The site on this UPF0033 domain-containing protein posed a mixed chemical problem. A helix set lysines among aliphatic side chains, while the neighbouring strands and loops offered hydrophobic patches, charged groups and backbone in need of hydrogen-bond partners. An antibody Fv had to cover the greasy parts without stranding the polar ones. All structures and binding effects here came from model predictions, and experiments might show something different.

Target sequence: MATQILDCIGLKCPQPSLKVTILAAKMKPGDVLEVVADCATFEKDIREWCGRAKKTLLWVREEGAKTKRIQIKF

Starting Fv: VH: QVQLVQSGAEVKKPGASVKVSCKGSGYNFDNYNIHWVRQAPGQRLEWIGEITPLLSITKYNQKFKGRVTLTVDISASTAYMELSSLRSEDTAVYYCARRDVFIGLPIWGQGTLVTVSS VL: DVVMTQSPLSLPVTPGEPASISCRSSQSLLYSRNNYRLNWYLQKPGQSPQLLIYGATNRFSGVPDRFSGSGSGTDFTLKISRVEAEDVGVYYCMQSSGLPYTFGQGTKVEIK

Structure prediction before any mutation:
């Protein structure tokens, strides 16, 4: 079980969730991915992605007015 | 340990192109953007552009628009910067650097001297 | 582009004494709640830049505690409490709040 960080600062939505989709193929059960992004629908897109992919959204933290950190358990 | 190792020095004629490589090791290459920065002799550092691996999203300094192409080879954990239509003022040391979230550019390659001789 | 202006551009120092370098940006570098996208680097002759300070005030891993950063908004300062011989080189501030990233002119620190 490992935690990886995915830097999506400066990307346009829904590019962060697209990167998560691509990276998901390399993730193992129990792995944690922390995604950081600052586009407007980031949290919504990741929540929807987790629902579709049946992965657990562990938490969302705000880092500023626009930036959020989200952890996903695979 | 996290490392970025660049290709060796190049000597080019005006009008030619150069392609500099930057191999990352000791980390998940796909997860971090690679930035390119250059420094001409006696000049300040100058940002060239960045590339996001998995989606190959590029952003360029407008100064270089049309002459710079950034690419990645994910299977080789290697980023490339190609600069075309070289001029004498392109003589510089070219660096790659990895962006870490909230830290900026903590990890830099050793630099690649590109000399454009007229 | 955000313009970064350093002063002084040349800073001869006596070993063991403090040094202070100023950096001003043409616009605010505020990222979030007193966090600024401002880094300080040391470039020794023939070497790549080494990160010293990020977020205006945070020492990067392995950087001696004689280095400290301060400032807010558009005005930032790097201080070296006691300069050592290994601290000579050119110091740069860099903003990463917007693209392109931009650097100051550099401050050459040398032993007098």
């Amino acid at each position: 079980m490992a935690t990886q960080i995915l830097d999506c600062i400066g990307l346009k939505c829904p590019q962060p969730s697209l990167k998560v989709t691509i990276l998901a193929a390399k993730m193992k059960p129990g792995d944690v991915l922390e995604v950081v992004a600052d586009c407007a629908t980031f949290e919504k897109d990741i929540r929807e992605w987790c629902g579709r992919a049946k992965k657990t959204l562990l938490w969302v933290r705000e880092e500023g007015a626009k930036t959020k950190r989200i952890q996903i358990k695979f | 340990q996290v490392q970025l190792v660049q290709s060796g020095a190049e000597v080019k004629k005006p009008g030619a192109s150069v392609k500099v490589s930057c191999k990352g090791s000791g980390y998940n290459f796909d997860n971090y953007n690679i930035h390119w920065v250059r420094q001409a002799p006696g000049q300040r550092l100058e940002w060239i552009g960045e590339i996001t691996p998995l989606l190959s999203i590029t952003k360029y300094n407008q100064k270089f628009k049309g002459r710079v192409t950034l690419t990645v080879d994910i299977s080789a954990s290697t980023a490339y910067m190609e600069l075309s239509s070289l001029r004498s003022e392109d003589t510089a040391v070219y660096y790659c650097a990895r962006r870490d979230v909230f830290i900026g550019l903590p990890i830099w390659g050793q630099g690649t001297l590109v000399t454009v001789s007229s | 582009d955000v313009v970064m202006t350093q002063s002084p551009l040349s800073l001869p120092v006596t070993p063991g004494e403090p040094a202070s370098i100023s950096c001003r940006s043409s616009q605010s570098l505020l990222y979030s709640r007193n966090n600024y996208r401002l880094n300080w680097y040391l470039q020794k002759p023939g070497q790549s830049p080494q990160l010293l300070i990020y977020g205006a005030t945070n020492r990067f891993s392995g950087v001696p505690d004689r280095f400290s950063g301060s400032g807010s908004g558009t005005d930032f300062t790097l201080k070296i409490s006691r300069v050592e011989a290994e601290d000579v080189g050119v110091y740069y501030c860099m903003q990463s709040s917007g693209l392109p990233y931009t650097f100051g002119q550099g401050t050459k620190v040398e032993i007098k």

Numbering runs sequentially along each chain rather than by an antibody scheme. Antibody residues are marked heavy or light, and all others belong to the target. The reference was the best design so far, initially the starting Fv.

Trial 1 put serine in place of heavy Asn31, valine in place of heavy Tyr32 and glycine in place of heavy Phe102, and was predicted to weaken binding greatly. The asparagine had hydrogen-bonded to Gln4 and the backbone of Ile5 and Asp7, the tyrosine had grazed Ile5, and the phenylalanine had rested against Val36, Glu63 and Thr67. The variant could not be placed reliably, and no single mutation could be blamed.

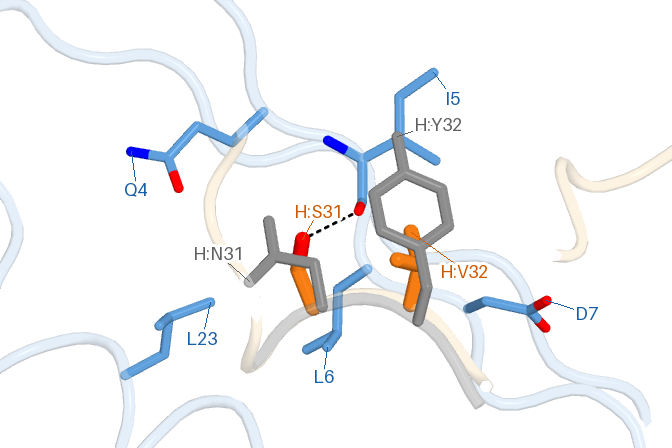
Serine in place of heavy Asn31 and valine in place of heavy Tyr32 near Gln4, Ile5 and Asp7, with old side chains gray, new ones orange and target residues blue. Only one of the repeated predictions is pictured each time, with dashes for its possible hydrogen bonds; the text counts only contacts that most of the models share.

In trial 2, tyrosine in place of heavy Val101 and histidine in place of light Ser32 were predicted to weaken binding sharply. The valine had sat against Asp7 and Val36, and the serine had just reached Glu63 and Gly64. Either ring may have been too bulky, but there was no dependable model of the complex to check.

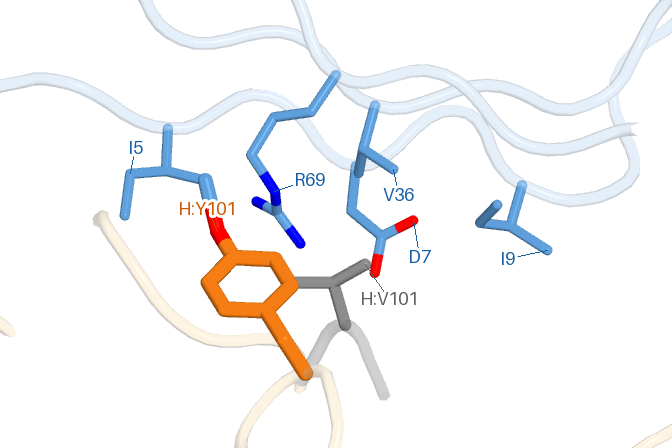
Tyrosine in place of heavy Val101, with Ile5, Asp7, Ile9 and Val36.

Trial 3 combined aspartate in place of heavy Lys59 with phenylalanine in place of light Tyr31, and predicted binding became far weaker. The lysine had hydrogen-bonded to the Gly10 backbone and the tyrosine to Thr67. Aspartate cannot donate to a carbonyl and phenylalanine lacks the hydroxyl, so both bonds were plausibly lost, although the new binding geometry was uncertain.

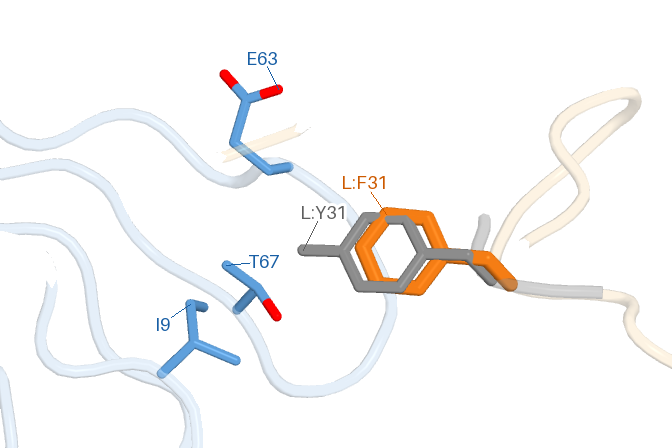
Phenylalanine in place of light Tyr31, laid onto the earlier pose beside Ile9, Glu63 and Thr67.

Aspartate in place of heavy Thr52, in trial 4, was predicted to strengthen binding. The threonine, in CDR-H2, had simply leaned on Lys19 of the target helix, whereas the similarly sized aspartate formed a salt bridge with it. Heavy Phe102 traded Thr67 for Arg69, and hydrogen bonds from heavy Asn31 and heavy Arg99 to the backbone of Asp7 and Ile9 lapsed. The charge pair apparently outweighed those losses, and the mutation was carried forward.

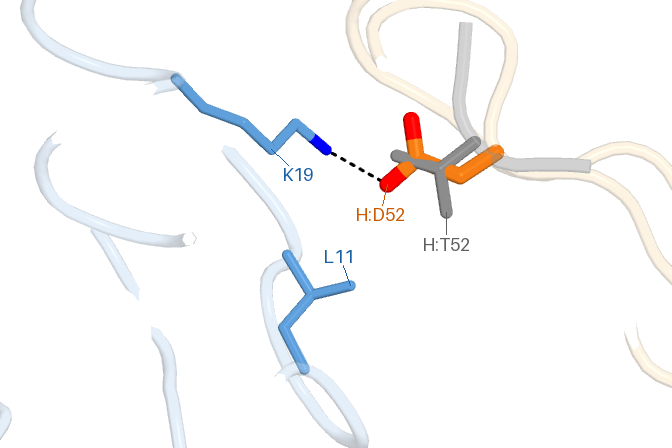
Aspartate in place of heavy Thr52, with Leu11 and Lys19.

Trial 5, glutamine in place of light Ser32, was predicted to weaken binding. Where serine had only brushed the target loop, glutamine lay against Gly64 and hydrogen-bonded to Thr67 and the backbone of Glu63, Ala65 and Lys66. Some heavy-chain contacts appeared too, but heavy Lys59 let go of Gly10 and heavy Phe102 of Arg69. The contacts did not readily explain the result, and the serine stayed.

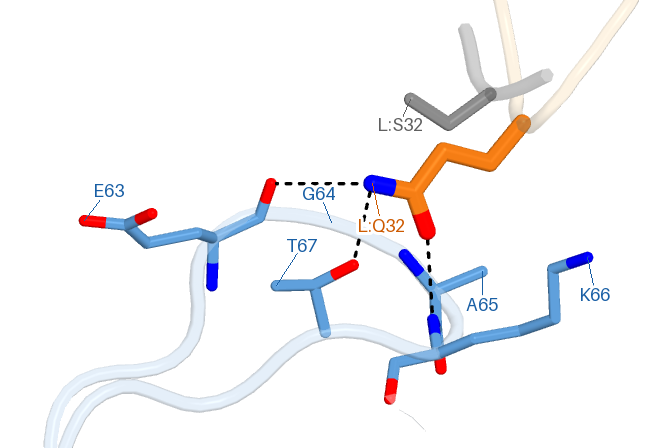
Glutamine in place of light Ser32 beside Glu63 through Thr67, with the old binder laid onto the new pose.

With glutamine in place of heavy Asp52 and histidine in place of light Tyr31, trial 6 was predicted to weaken binding severely. The aspartate had paired with Lys19, and the tyrosine had hydrogen-bonded to Thr67 and the Glu63 backbone. No trustworthy complex emerged. Losing the negative charge was a likely cost, though its effect was not isolated.

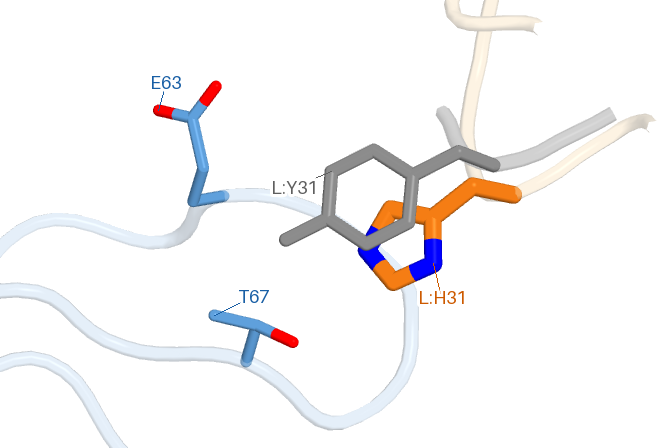
Histidine in place of light Tyr31, laid onto the earlier pose near Glu63 and Thr67.

Trial 7 tested tryptophan in place of heavy Asp52 alone, which was predicted to weaken binding by a wide margin. The tryptophan spread over Gly10, Leu11 and Lys19 and hydrogen-bonded to the Asp7 backbone, but the salt bridge was gone. Broader coverage seemed a poor substitute for a compact counter-charge to Lys19, and the reference kept its aspartate.

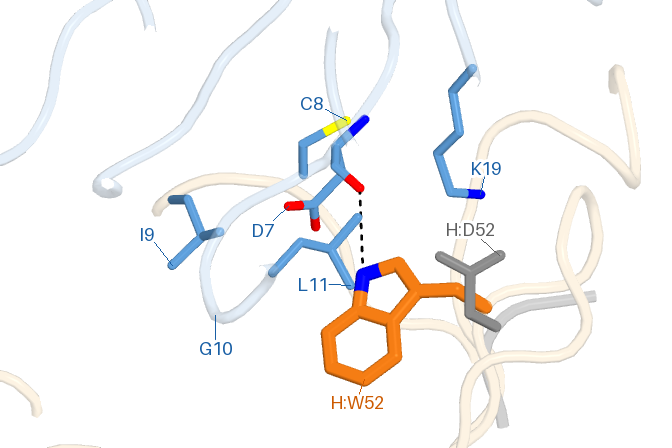
Tryptophan in place of heavy Asp52, with Asp7, Gly10, Leu11 and Lys19.

In trial 8, threonine in place of both heavy Asp30 and heavy Asn33 was predicted to strengthen binding. Heavy position 30 gave up a salt bridge with Lys26 for glancing contact with Leu6, Lys19 and Leu23, while heavy position 33, previously without a steady partner, just reached Asp7. The hydrogen bonds to the Asp7 and Ile9 backbone returned, as did the contact of heavy Phe102 with Thr67. The benefit may therefore have come indirectly, from a better-seated CDR-H1. Both threonines entered the reference.

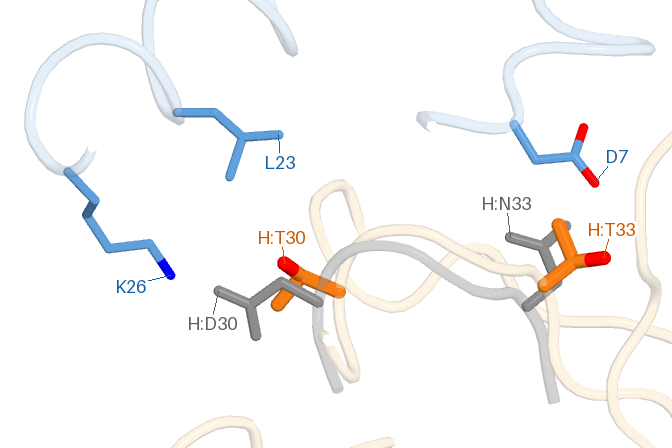
Threonine in place of heavy Asp30 and heavy Asn33, with Asp7, Leu23 and Lys26.

Trial 9 brought threonine in place of heavy Asn28, asparagine in place of heavy Leu54 and threonine in place of heavy Ile57, a set predicted to weaken binding greatly. The old asparagine had hydrogen-bonded to Gln4, the leucine had covered Lys19, Ile22 and Leu23, and the isoleucine had met Leu11 and Gln15. The Fv now sat differently, with heavy Asn54 against Arg69 and neither threonine steadily engaged. Polar side chains probably suited the helix's aliphatic face poorly, and the set was dropped.

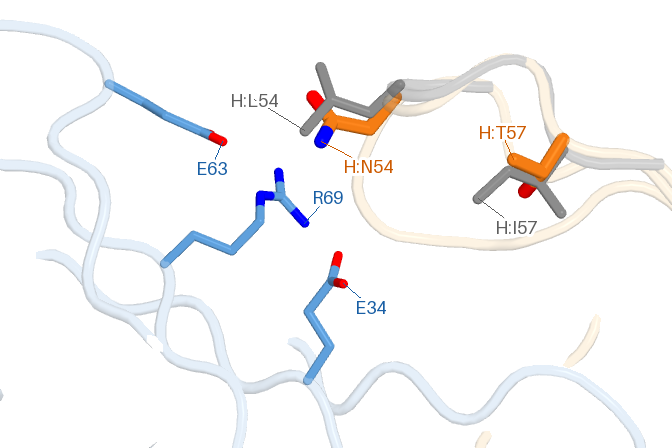
Asparagine in place of heavy Leu54 and threonine in place of heavy Ile57, with Glu34, Glu63 and Arg69, the old binder being laid onto the new pose.

For trial 10, tryptophan in place of both heavy Thr30 and heavy Asp52, the prediction was much weaker binding. The threonine had made only faint contacts, whereas the aspartate had held Lys19. Although the variant had no reliable placement, trial 7 suggested that the mutation at heavy position 52 could have sufficed.

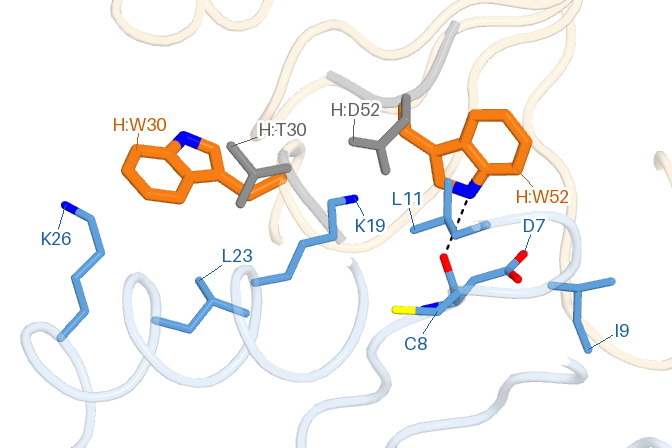
Tryptophan in place of heavy Thr30 and heavy Asp52, with Leu11, Lys19, Leu23 and Lys26.

Aspartate in place of heavy Asn31 and leucine in place of heavy Phe102, in trial 11, were predicted to weaken binding substantially. The asparagine's hydrogen bonds along the target strand gave way to slight contact with Gln4 and Leu23. Of the phenylalanine's partners, Val36, Glu63, Thr67 and Arg69, leucine only skimmed the last. Aspartate lacks the amide's hydrogen-bond donor and brings negative charge near Asp7, which may have loosened the strand contacts.

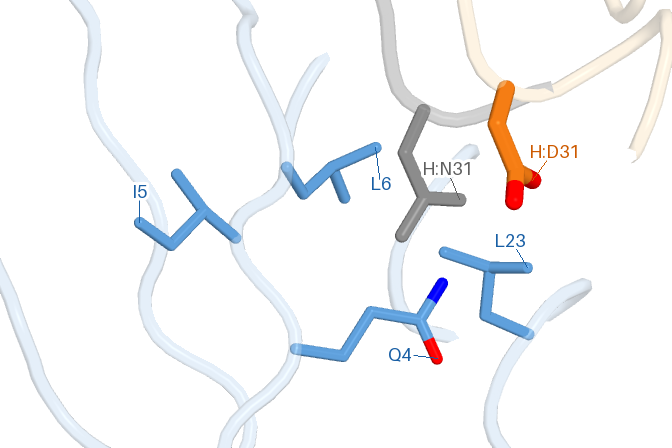
Aspartate in place of heavy Asn31, with Gln4, Ile5, Leu6 and Leu23.

Trial 12 put isoleucine in place of heavy Thr33, glutamine in place of heavy Asp52 and arginine in place of heavy Phe102, and computed binding weakened sharply. Isoleucine pressed more closely on Asp7, but glutamine left Lys19 and arginine scarcely reached Glu63. The Fv shifted and lost its hydrogen bonds to Gln4. This again fitted a role for the Lys19 salt bridge without isolating it, and the reference stood.

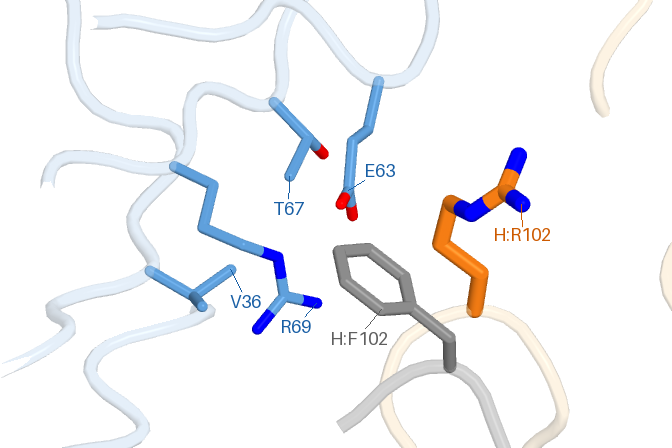
Arginine in place of heavy Phe102, with Val36, Glu63, Thr67 and Arg69.

In trial 13, proline in place of heavy Val101 and histidine in place of light Tyr31 were predicted to strengthen binding. Proline kept the valine's contacts with Asp7 and Val36 and added Ile5. Histidine rested on Thr67 without the tyrosine's hydrogen bond or its Glu63 contact. The compact proline may have fitted the strand surface and stiffened CDR-H3, but the credit could not be divided, and both mutations were kept.

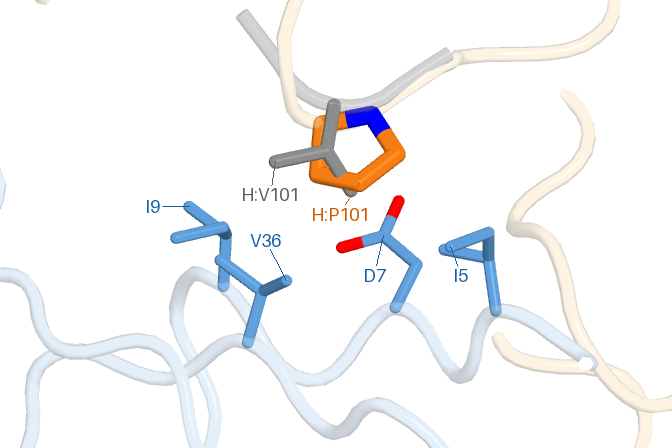
Proline in place of heavy Val101, with Ile5, Asp7, Ile9 and Val36.

Trial 14 paired glutamate in place of heavy Leu54 with serine in place of light His31, and was predicted to weaken binding severely. The leucine had lain across Lys19, Ile22 and Leu23, and the histidine against Thr67. The new complex was too uncertain to read, but as in trial 9, a polar group may have been unwelcome on that hydrophobic patch.

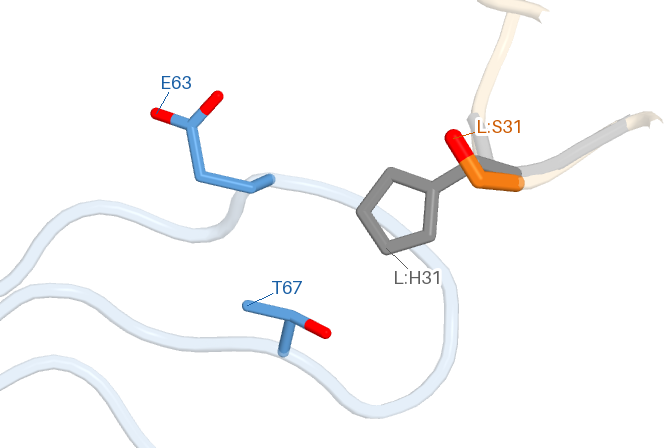
Serine in place of light His31, laid onto the earlier pose near Glu63 and Thr67.

Glutamate in place of heavy Thr30, valine in place of heavy Ile57 and glycine in place of heavy Phe102, in trial 15, were predicted to strengthen binding. Glutamate restored the salt bridge with Lys26, and valine kept Leu11 while releasing Gln15. Glycine gave up the ring's packing against Ile5, Val36 and Arg69, yet the backbones of heavy Pro101 and heavy Thr33 gained hydrogen bonds to Arg69 and Asp7, respectively. Glycine had also featured in trial 1, so its effect may have depended on its neighbours or been outweighed by the other mutations. All three were kept.

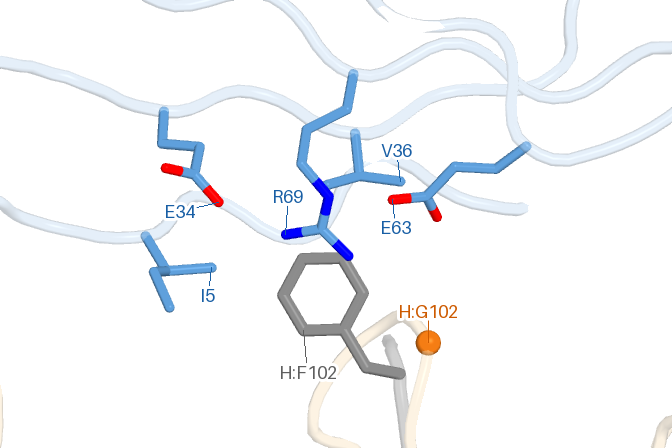
Glycine in place of heavy Phe102, with Ile5, Val36, Glu63 and Arg69.

The design from trial 15 was the best overall, with predicted binding far stronger than at the start. It carried heavy Glu30, Thr33, Asp52, Val57, Pro101 and Gly102, together with light His31.

Final Fv: VH: QVQLVQSGAEVKKPGASVKVSCKGSGYNFENYTIHWVRQAPGQRLEWIGEIDPLLSVTKYNQKFKGRVTLTVDISASTAYMELSSLRSEDTAVYYCARRDPGIGLPIWGQGTLVTVSS VL: DVVMTQSPLSLPVTPGEPASISCRSSQSLLHSRNNYRLNWYLQKPGQSPQLLIYGATNRFSGVPDRFSGSGSGTDFTLKISRVEAEDVGVYYCMQSSGLPYTFGQGTKVEIK

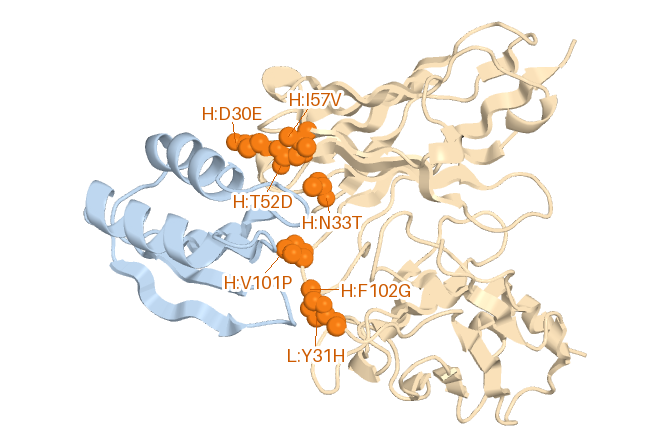
The whole final complex, with the target pale blue, the binder pale orange and side chains that differ from the start as orange spheres.

The predictions favored an interface carried mainly by the heavy chain. On the helix side, they favored aspartate at heavy position 52 facing Lys19, the best-isolated preference, beside aliphatic side chains at heavy positions 54, 55 and 57. An acid at heavy position 30 could pair with Lys26 but was not essential. Along the strands, the favored design used the amide of heavy Asn31, heavy Thr33 against Asp7 and a compact proline at heavy position 101, with no ring needed after it. Heavy Arg99, never varied, paired with Asp7, heavy Lys59 bonded to the Gly10 backbone, and light His31 and light Ser32 met the loop around Gly64.

The predictions disfavored tryptophan at heavy position 52 and glutamine at light position 32, despite their added contacts. Less certainly, because these came with other mutations, they argued against glutamine at heavy position 52, polar residues at heavy position 54, a large ring at heavy position 101 and replacing heavy Asn31 or heavy Lys59.